Minibinder design against a Eubacteriales acetyltransferase

The target was an acetyltransferase (GNAT) family protein from Eubacteriales.

Target sequence: MRIRSMESKDIAAVRELIDYCKPLDLHTPFTYWILSEYFNNTCFVLEDEDEIVGYTGGMKSSSMDRTFYLWQIGLMPDYRGKGYFNMLMDQIINEVKAIGCKFLEFSVLSDNYQSINAFSNYAKKKGLPIEKRGSLSFYDKLTDEECKEDIYRISL

Starting binder sequence: MKKRIRVVFRGASEEFKESIREQVREFAERHGADYTSSDDEVVIDFDADDDDEMYLFLDSLNADEVEEDENGNFTLYID

Structure prediction before any mutation:
């Protein structure tokens, strides 16, 4: 098992992995190409003998001081419950600190208690403060869907 | 088939232990599982008819070591 930066060759595998990670949104191939080309230093894949089995990625905010947004984190089903979430989080937290961020933020659907617990337990175990910074409720006319997201901040 | 998840604390603070106990208890309630707690251990026994939710739950606990036996029972160690 090893973690490395995402490369453009990984796009198909990452998209397949994200498709197994509901409720994460599956974005277009071009979205992941952008991540692999312009944000690859903060996007990581977990490999098991050449198979992509985990992904995490995000970007430093251009408008919020020293703030990183963790966009997605996910594991293939067979790799869940085995401590690999912690390995991915350790990798991205270390990089986020190295690029000078003091805050890592993420958003989760308001009823996604398992994701909230996963981030909260990680932060508490590392002695990092975590707080709910706000909420977003938004209606998308094109899909006739309402999305309710809570926004959390981990202080690094 | 009944499966067992055992969470063993090996050095976690009392505050963190209680937080984990509450999370495990809540999971047990949602699944109608048997729940037992002691000073250094939390155990649940439940029917594993939704393995995906179980694995996501195990990931959420942020364990330092995870063992799975031949019967599909889990022991998670939290330092």
């Amino acid at each position: 098992m090893r973690i490395r930066s995402m490369e453009s060759k990984d796009i198909a595998a990452v998209r397949e992995l994200i498709d197994y990670c509901k409720p994460l949104d599956l974005h277009t191939p071009f979205t992941y190409w952008i991540l692999s080309e312009y944000f690859n230093n903060t996007c990581f894949v977990l490999e098991d003998e050449d198979e992509i089995v985990g992904y995490t990625g995000g970007m430093k905010s251009s408008s919020m001081d020293r703030t990183f947004y963790l966009w997605q984190i996910g594991l293939m089903p067979d790799y869940r419950g085995k401590g690999y979430f912690n390995m991915l989080m350790d990798q991205i937290i270390n990089e986020v600190k190295a690029i000078g961020c003091k805050f890592l933020e993420f958003s989760v659907l308001s009823d996604n208690y398992q994701s909230i617990n996963a981030f909260s337990n990680y932060a508490k175990k590392k002695g990092l403060p975590i707080e709910k910074r706000g909420s977003l409720s938004f209606y998308d006319k094109l899909t006739d869907e309402e999305c309710k997201e809570d926004i959390y901040r981990i202080s690094l | 088939m009944k499966k067992r998840i055992r969470v063993v604390f090996r050095g976690a603070s009392e505050e963190f232990k209680e937080s984990i106990r509450e999370q495990v208890r809540e999971f047990a309630e949602r699944h109608g599982a048997d729940y037992t707690s002691s000073d250094d251990e939390v155990v649940i026994d439940f029917d594993a008819d939704d393995d995906d939710e179980m694995y996501l739950f195990l990931d959420s606990l942020n364990a330092d070591e995870v063992e799975e036996d031949e019967n599909g029972n889990f022991t998670l160690y939290i330092d």

Every structure and effect on binding described here was computed, not measured.

1. The first variant put glutamate in place of the binder's Ser19 and tryptophan in place of Arg30, both in helix 1. Ser19 had grazed target Asn121 and Lys124, while Arg30 hydrogen-bonded to target Tyr113. Predicted affinity fell, so the starting design remained the baseline. No reliable pose emerged to explain why.

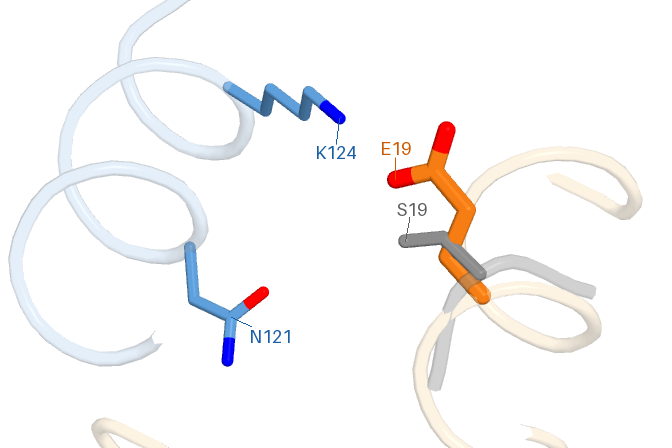
Glutamate in place of Ser19 near target Asn121 and Lys124, with the old side chain gray, the new one orange and target residues blue. The close-ups each come from a single predicted structure, whose polar contacts are dashed; only those that persist from model to model count as bonds in the text.

2. Serine went in place of Phe57 in helix 2, and tyrosine in place of Asn62 in the following loop. The Phe57 backbone had hydrogen-bonded to target Gln114, and Asn62 had nestled among target Asn86, Asn121, Tyr122 and Lys125. The variant underperformed in silico and could not be placed confidently. Tyrosine may have crowded the loop site.

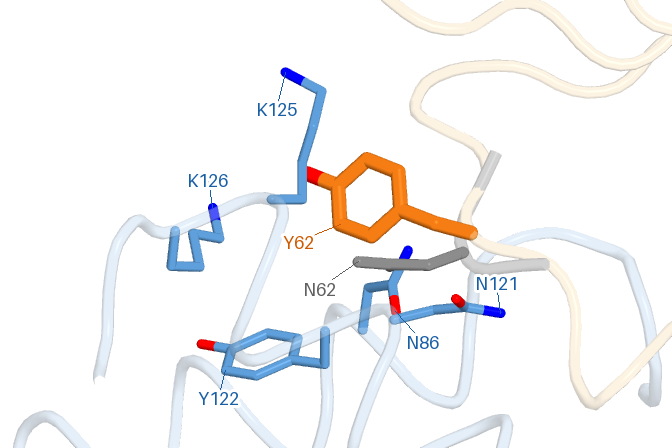
Tyrosine in place of Asn62, with target Asn86, Asn121 and Tyr122.

3. Isoleucine in place of Phe16 (helix 1) accompanied glutamine in place of Tyr55 (helix 2). The phenylalanine had rested on target Asn121 and Lys124, the tyrosine on target Arg80. Predicted binding was essentially unchanged. Isoleucine only brushed the target and glutamine made no lasting contact, but the pose shifted, and new packing by binder Ser19 and Ser60 may have compensated.

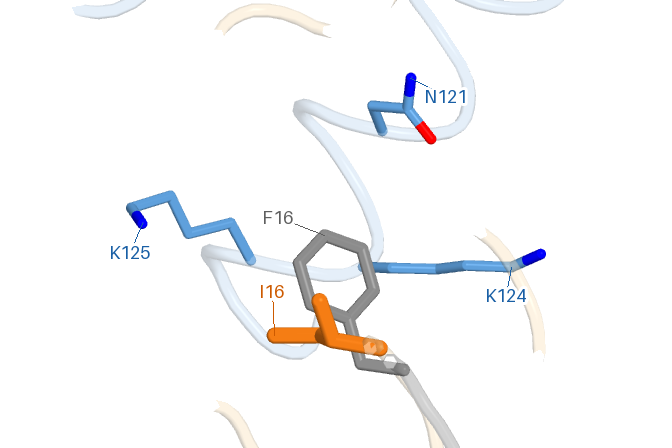
Isoleucine in place of Phe16, with target Asn121, Lys124 and Lys125.

4. This variant had alanine in place of Glu53, a helix 2 residue hydrogen-bonded to target Tyr113 and Gln114, and arginine in place of Asn62, a partner of target Asn86. Predicted affinity decreased. The pose was uncertain, though a long, positive side chain might sit poorly near target Lys125.

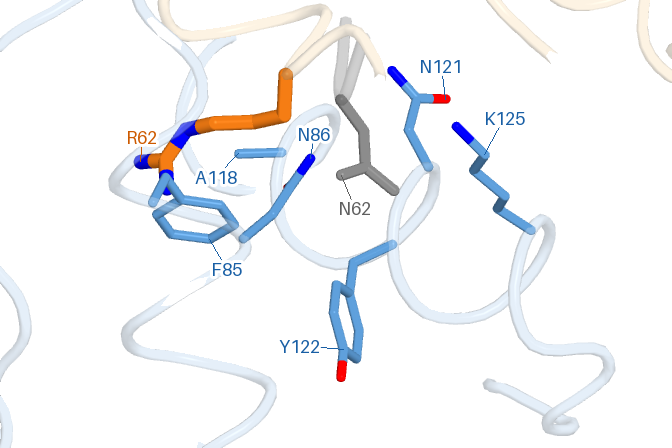
Arginine in place of Asn62, overlaid on the baseline pose near target Asn86, Tyr122 and Lys125.

5. Glutamine was tried in place of Glu53, with tyrosine in place of Phe57. Both original backbones had bonded to target Gln114, and the glutamate also to target Tyr113. Predicted affinity held about level, and the baseline stayed. In a shifted pose, glutamine lost steady contact and tyrosine skimmed target Asn117, suggesting those hydrogen bonds were dispensable.

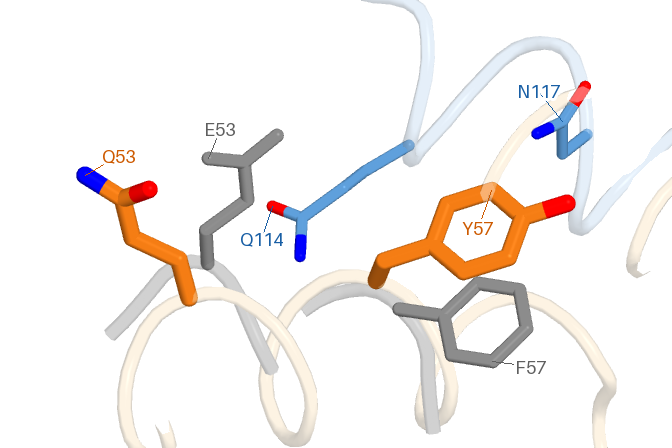
Glutamine in place of Glu53 and tyrosine in place of Phe57 near target Gln114 and Asn117, with the old binder overlaid on the new pose.

6. Glutamate in place of Phe16 and threonine in place of Asn62 altered two residues that lay against target Asn121. Predicted binding was reduced, with no dependable pose. Losing either the ring's packing or the asparagine's hydrogen bonds could have been responsible.

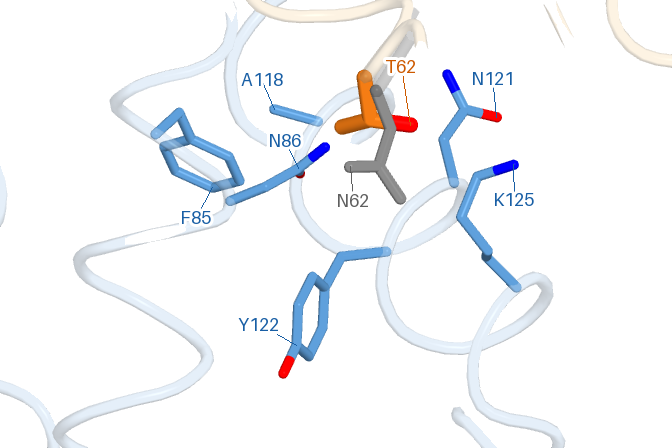
Threonine in place of Asn62, with target Phe85, Asn86 and Asn121.

7. Lysine went in place of Gln23 (helix 1), and leucine in place of Ile78 (strand 5). The glutamine had touched target Asn117 and hydrogen-bonded to target Asn121; the isoleucine scarcely reached target Lys125. The pair underperformed in silico, leaving the pose unresolved. Lysine cannot accept hydrogen bonds as an amide does, which may have mattered.

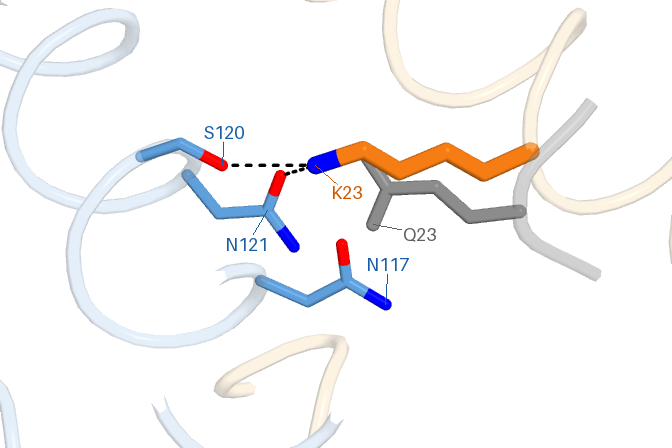
Lysine in place of Gln23, with target Asn117, Ser120 and Asn121.

8. Tyrosine in place of Ser60 (helix 2) came with glutamate in place of Asp64 (strand 4). The serine had sat against target Asn117 and Ala118, and the aspartate formed a salt bridge with target Lys125. Predicted affinity fell sharply, and no convincing pose was found. Since glutamate kept the charge, a bulky ring against the target helix seemed the likelier cause, though neither substitution was tested alone.

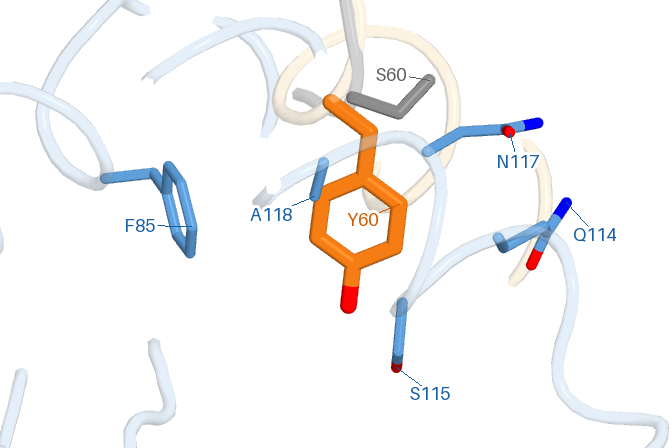
Tyrosine in place of Ser60, with target Gln114, Asn117 and Ala118.

9. Helix 2 received valine in place of Leu58 and leucine in place of Asp59. Leu58 had touched target Gly81, while Asp59 lay against target Arg80 and hydrogen-bonded to the Gly81 backbone. Predicted affinity rose markedly, and this variant became the baseline. The pose shifted: Val58 had no steady contact, Leu59 packed against target Arg80 and Gln114, and binder Leu56 and Ser60 also reached that glutamine. Leucine plausibly suited the methylene stretches of these long polar side chains, although its contribution was not isolated.

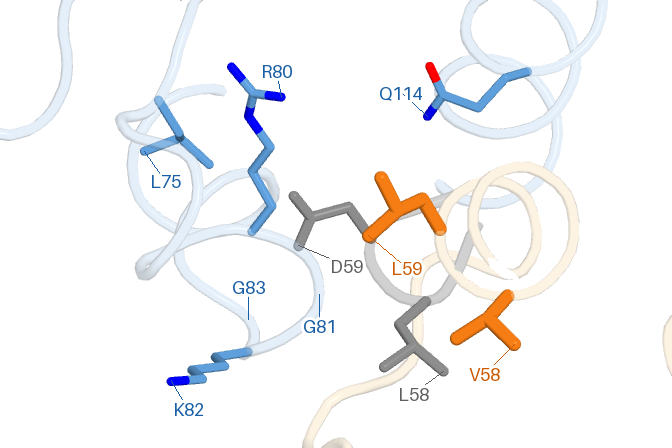
Leucine in place of Asp59 and valine in place of Leu58, with target Arg80, Gly81 and Gln114.

10. Glutamine went in place of Arg30, by now without a steady partner, and proline in place of Ala63, a loop residue lightly touching target Gly81, Lys82 and Gly83. Predicted binding improved, and both substitutions were kept. Gln30 stayed off the target, whereas Pro63 settled against target Gly81 and binder Glu65 gained a backbone hydrogen bond to it. Proline may have stiffened the loop in a shape suited to backbone pairing.

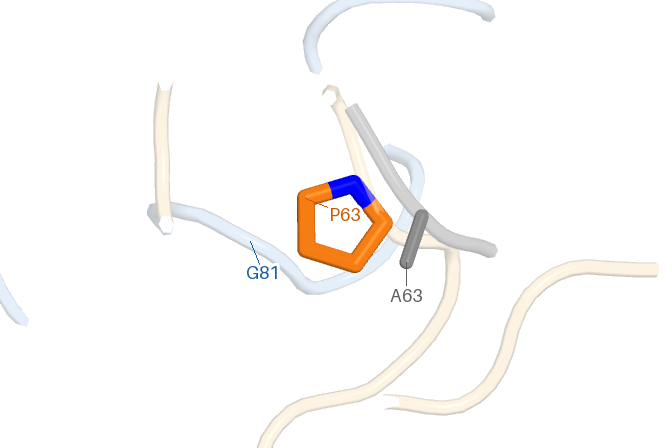
Proline in place of Ala63, with target Gly81.

11. Alanine in place of Asn62 was paired with threonine in place of Val66 (strand 4). The asparagine had contacted target Phe85 and Asn86; the valine had packed against target Gly81 and paired with its backbone. The variant outperformed the baseline in silico and replaced it. Ala62 kept both partners, bonding to target Asn86 through its backbone, and Thr66 added a side-chain hydrogen bond to target Gly81. Binder Asp64 gained a bond to target Asn86, while binder Glu65 lost its backbone bond. Either the added hydroxyl or the smaller loop residue could have helped.

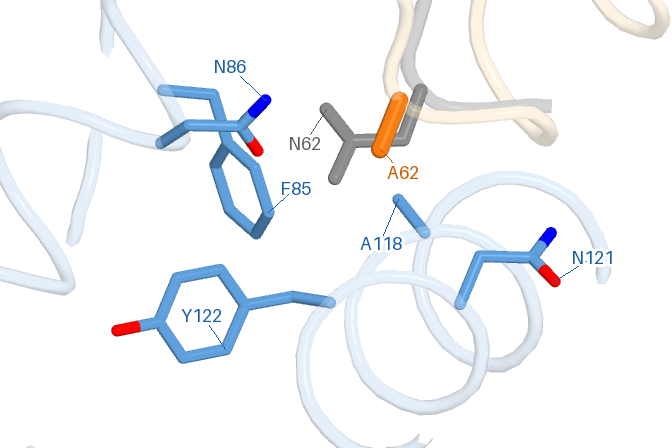
Alanine in place of Asn62, with target Phe85, Asn86 and Ala118.

12. Asparagine in place of Glu53 and phenylalanine in place of Tyr77 (strand 5) changed two residues lacking persistent target contacts. Predicted affinity hardly moved, and neither was adopted. The new side chains also stayed out of the interface, which probably explained the indifference.

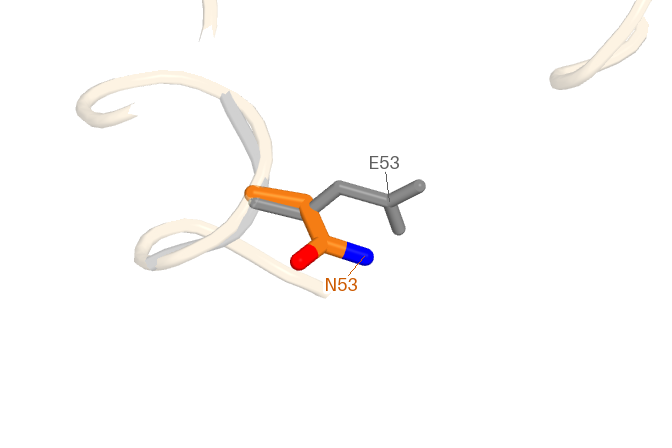
Asparagine in place of Glu53, with no target residue near enough to draw.

13. Valine went in place of Phe16, which now lay across target Asn121, Lys124 and Lys125, and aspartate in place of Asn71, a loop residue off the interface. Predicted affinity decreased steeply, without a trustworthy pose. Valine was probably too short to cover the same surface.

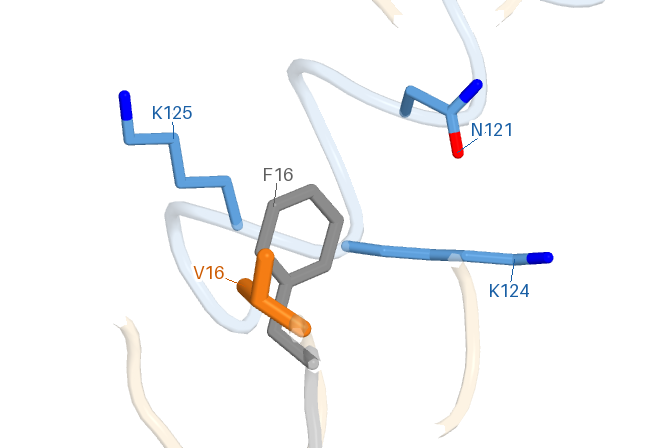
Valine in place of Phe16, overlaid on the baseline pose with target Asn121, Lys124 and Lys125.

14. Valine in place of Phe16 was next combined with asparagine in place of Gln23; both originals had contacted target Asn121. Predicted binding was greatly reduced. Val16 still met target Lys124 and Lys125 but no longer Asn121, and the shorter Asn23 lost its hydrogen bond there. New bonds from binder Ser19 to target Asn121 and Lys124 apparently could not make up the loss.

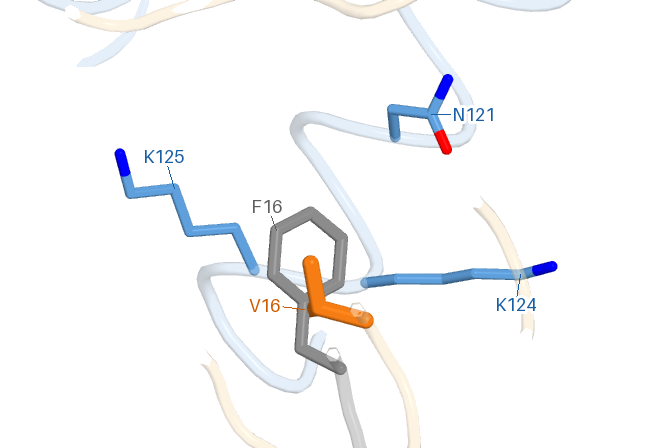
Valine in place of Phe16, with target Asn121, Lys124 and Lys125.

15. This variant carried leucine in place of Phe16 and asparagine in place of Ser19, which had faced target Asn121 and Lys124, the ring closely and the serine glancingly. It underperformed badly in silico and gave no reliable pose. Hydrophobicity alone may not have replaced the flat ring, though isoleucine had been tolerated in the starting design and Asn19 could also have contributed.

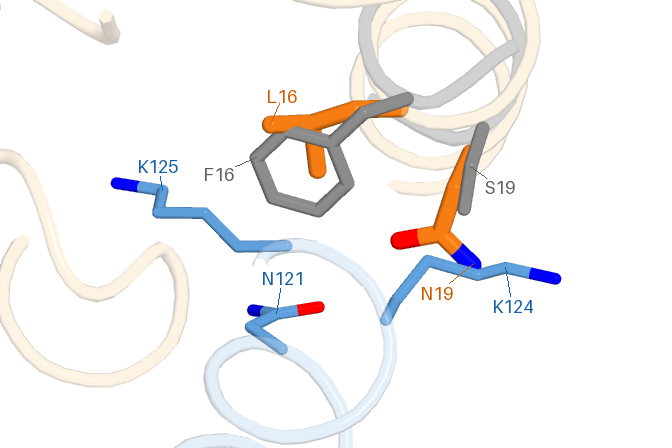
Leucine in place of Phe16 and asparagine in place of Ser19, with target Asn121, Lys124 and Lys125.

16. Alanine in place of Pro63 joined valine in place of Phe16. The proline had rested on target Gly81 and paired with the target's Gly83 backbone, while the phenylalanine covered target Asn121, Lys124 and Lys125. Predicted affinity fell a long way. With the pose uncertain, a looser loop and lost ring packing were both possible causes.

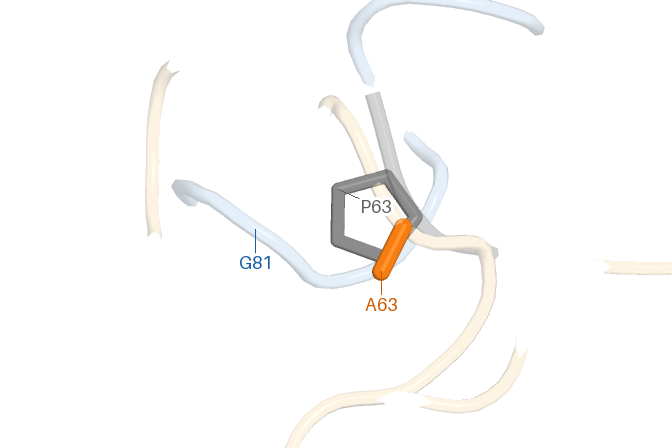
Alanine in place of Pro63, with target Gly81.

17. Histidine went in place of Leu61 (helix 2), which grazed target Asn121, and serine in place of Ala62, which contacted target Phe85 and Asn86. Predicted affinity decreased. The earlier contacts survived, and Ser62 even added a hydrogen bond to the backbone of target Ala118, so the contacts did not explain the result.

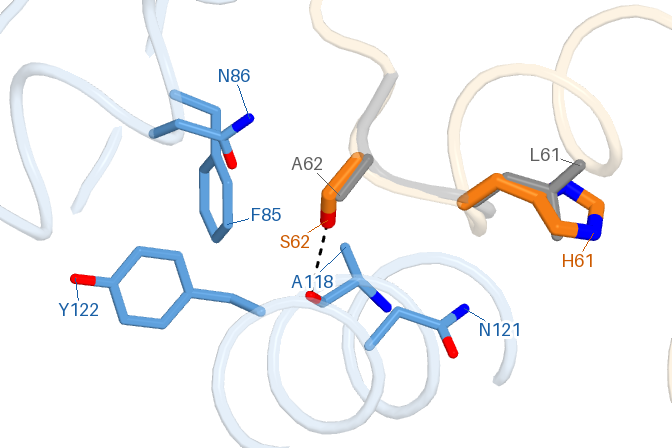
Serine in place of Ala62 and histidine in place of Leu61, with target Phe85, Asn86, Ala118 and Asn121.

18. Threonine in place of Ile20 (helix 1), which just reached target Asn121, accompanied glutamate in place of Pro63, the partner of target Gly81 and Gly83. Predicted binding was much reduced. Thr20 had no steady contact, while Glu63 bonded to both glycines and met target Phe85. However, binder Leu59, Ser60 and Ala62 lost contacts with target Gln114, Ala118 and Phe85, respectively, suggesting that helix 2 and its loop sat less snugly.

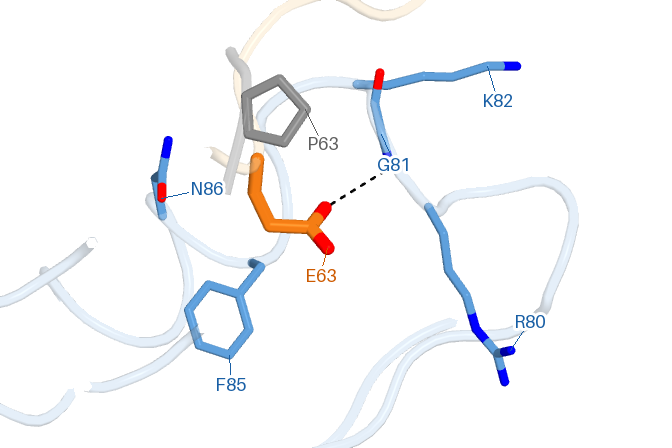
Glutamate in place of Pro63, with target Gly81, Phe85 and Asn86.

The best design was variant 11, with predicted affinity far above that of the start. It carried Gln30, Val58, Leu59, Ala62, Pro63 and Thr66.

Final binder sequence: MKKRIRVVFRGASEEFKESIREQVREFAEQHGADYTSSDDEVVIDFDADDDDEMYLFVLSLAPDETEEDENGNFTLYID

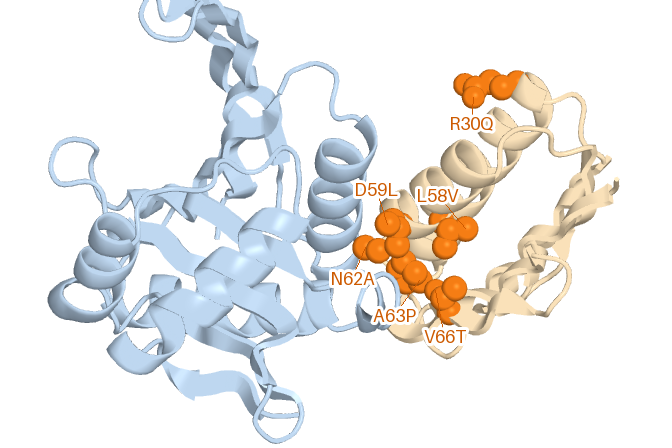
The final complex, with the target pale blue, the binder pale orange and side chains that differ from the start as orange spheres.

Because substitutions came in pairs, preferences at single positions remained inferences. Along the target helix, the predictions favored phenylalanine at binder position 16, spanning target Asn121, Lys124 and Lys125, glutamine at 23 to reach that same asparagine, and a small serine at 60 beside target Ala118. They also favored leucines at 56 and 59 against target Gln114, the latter covering target Arg80 as well.

From target Gly81 to Asn86, the modelled interface relied largely on backbone hydrogen bonds. These were best served by a compact alanine at binder position 62, proline at 63, threonine at 66 and aspartate at 64, which also formed the salt bridge to target Lys125. The predictions disfavored variants with bulky residues at 60 or 62, with lysine or asparagine at 23 or, once this arrangement had formed, without Phe16 or Pro63.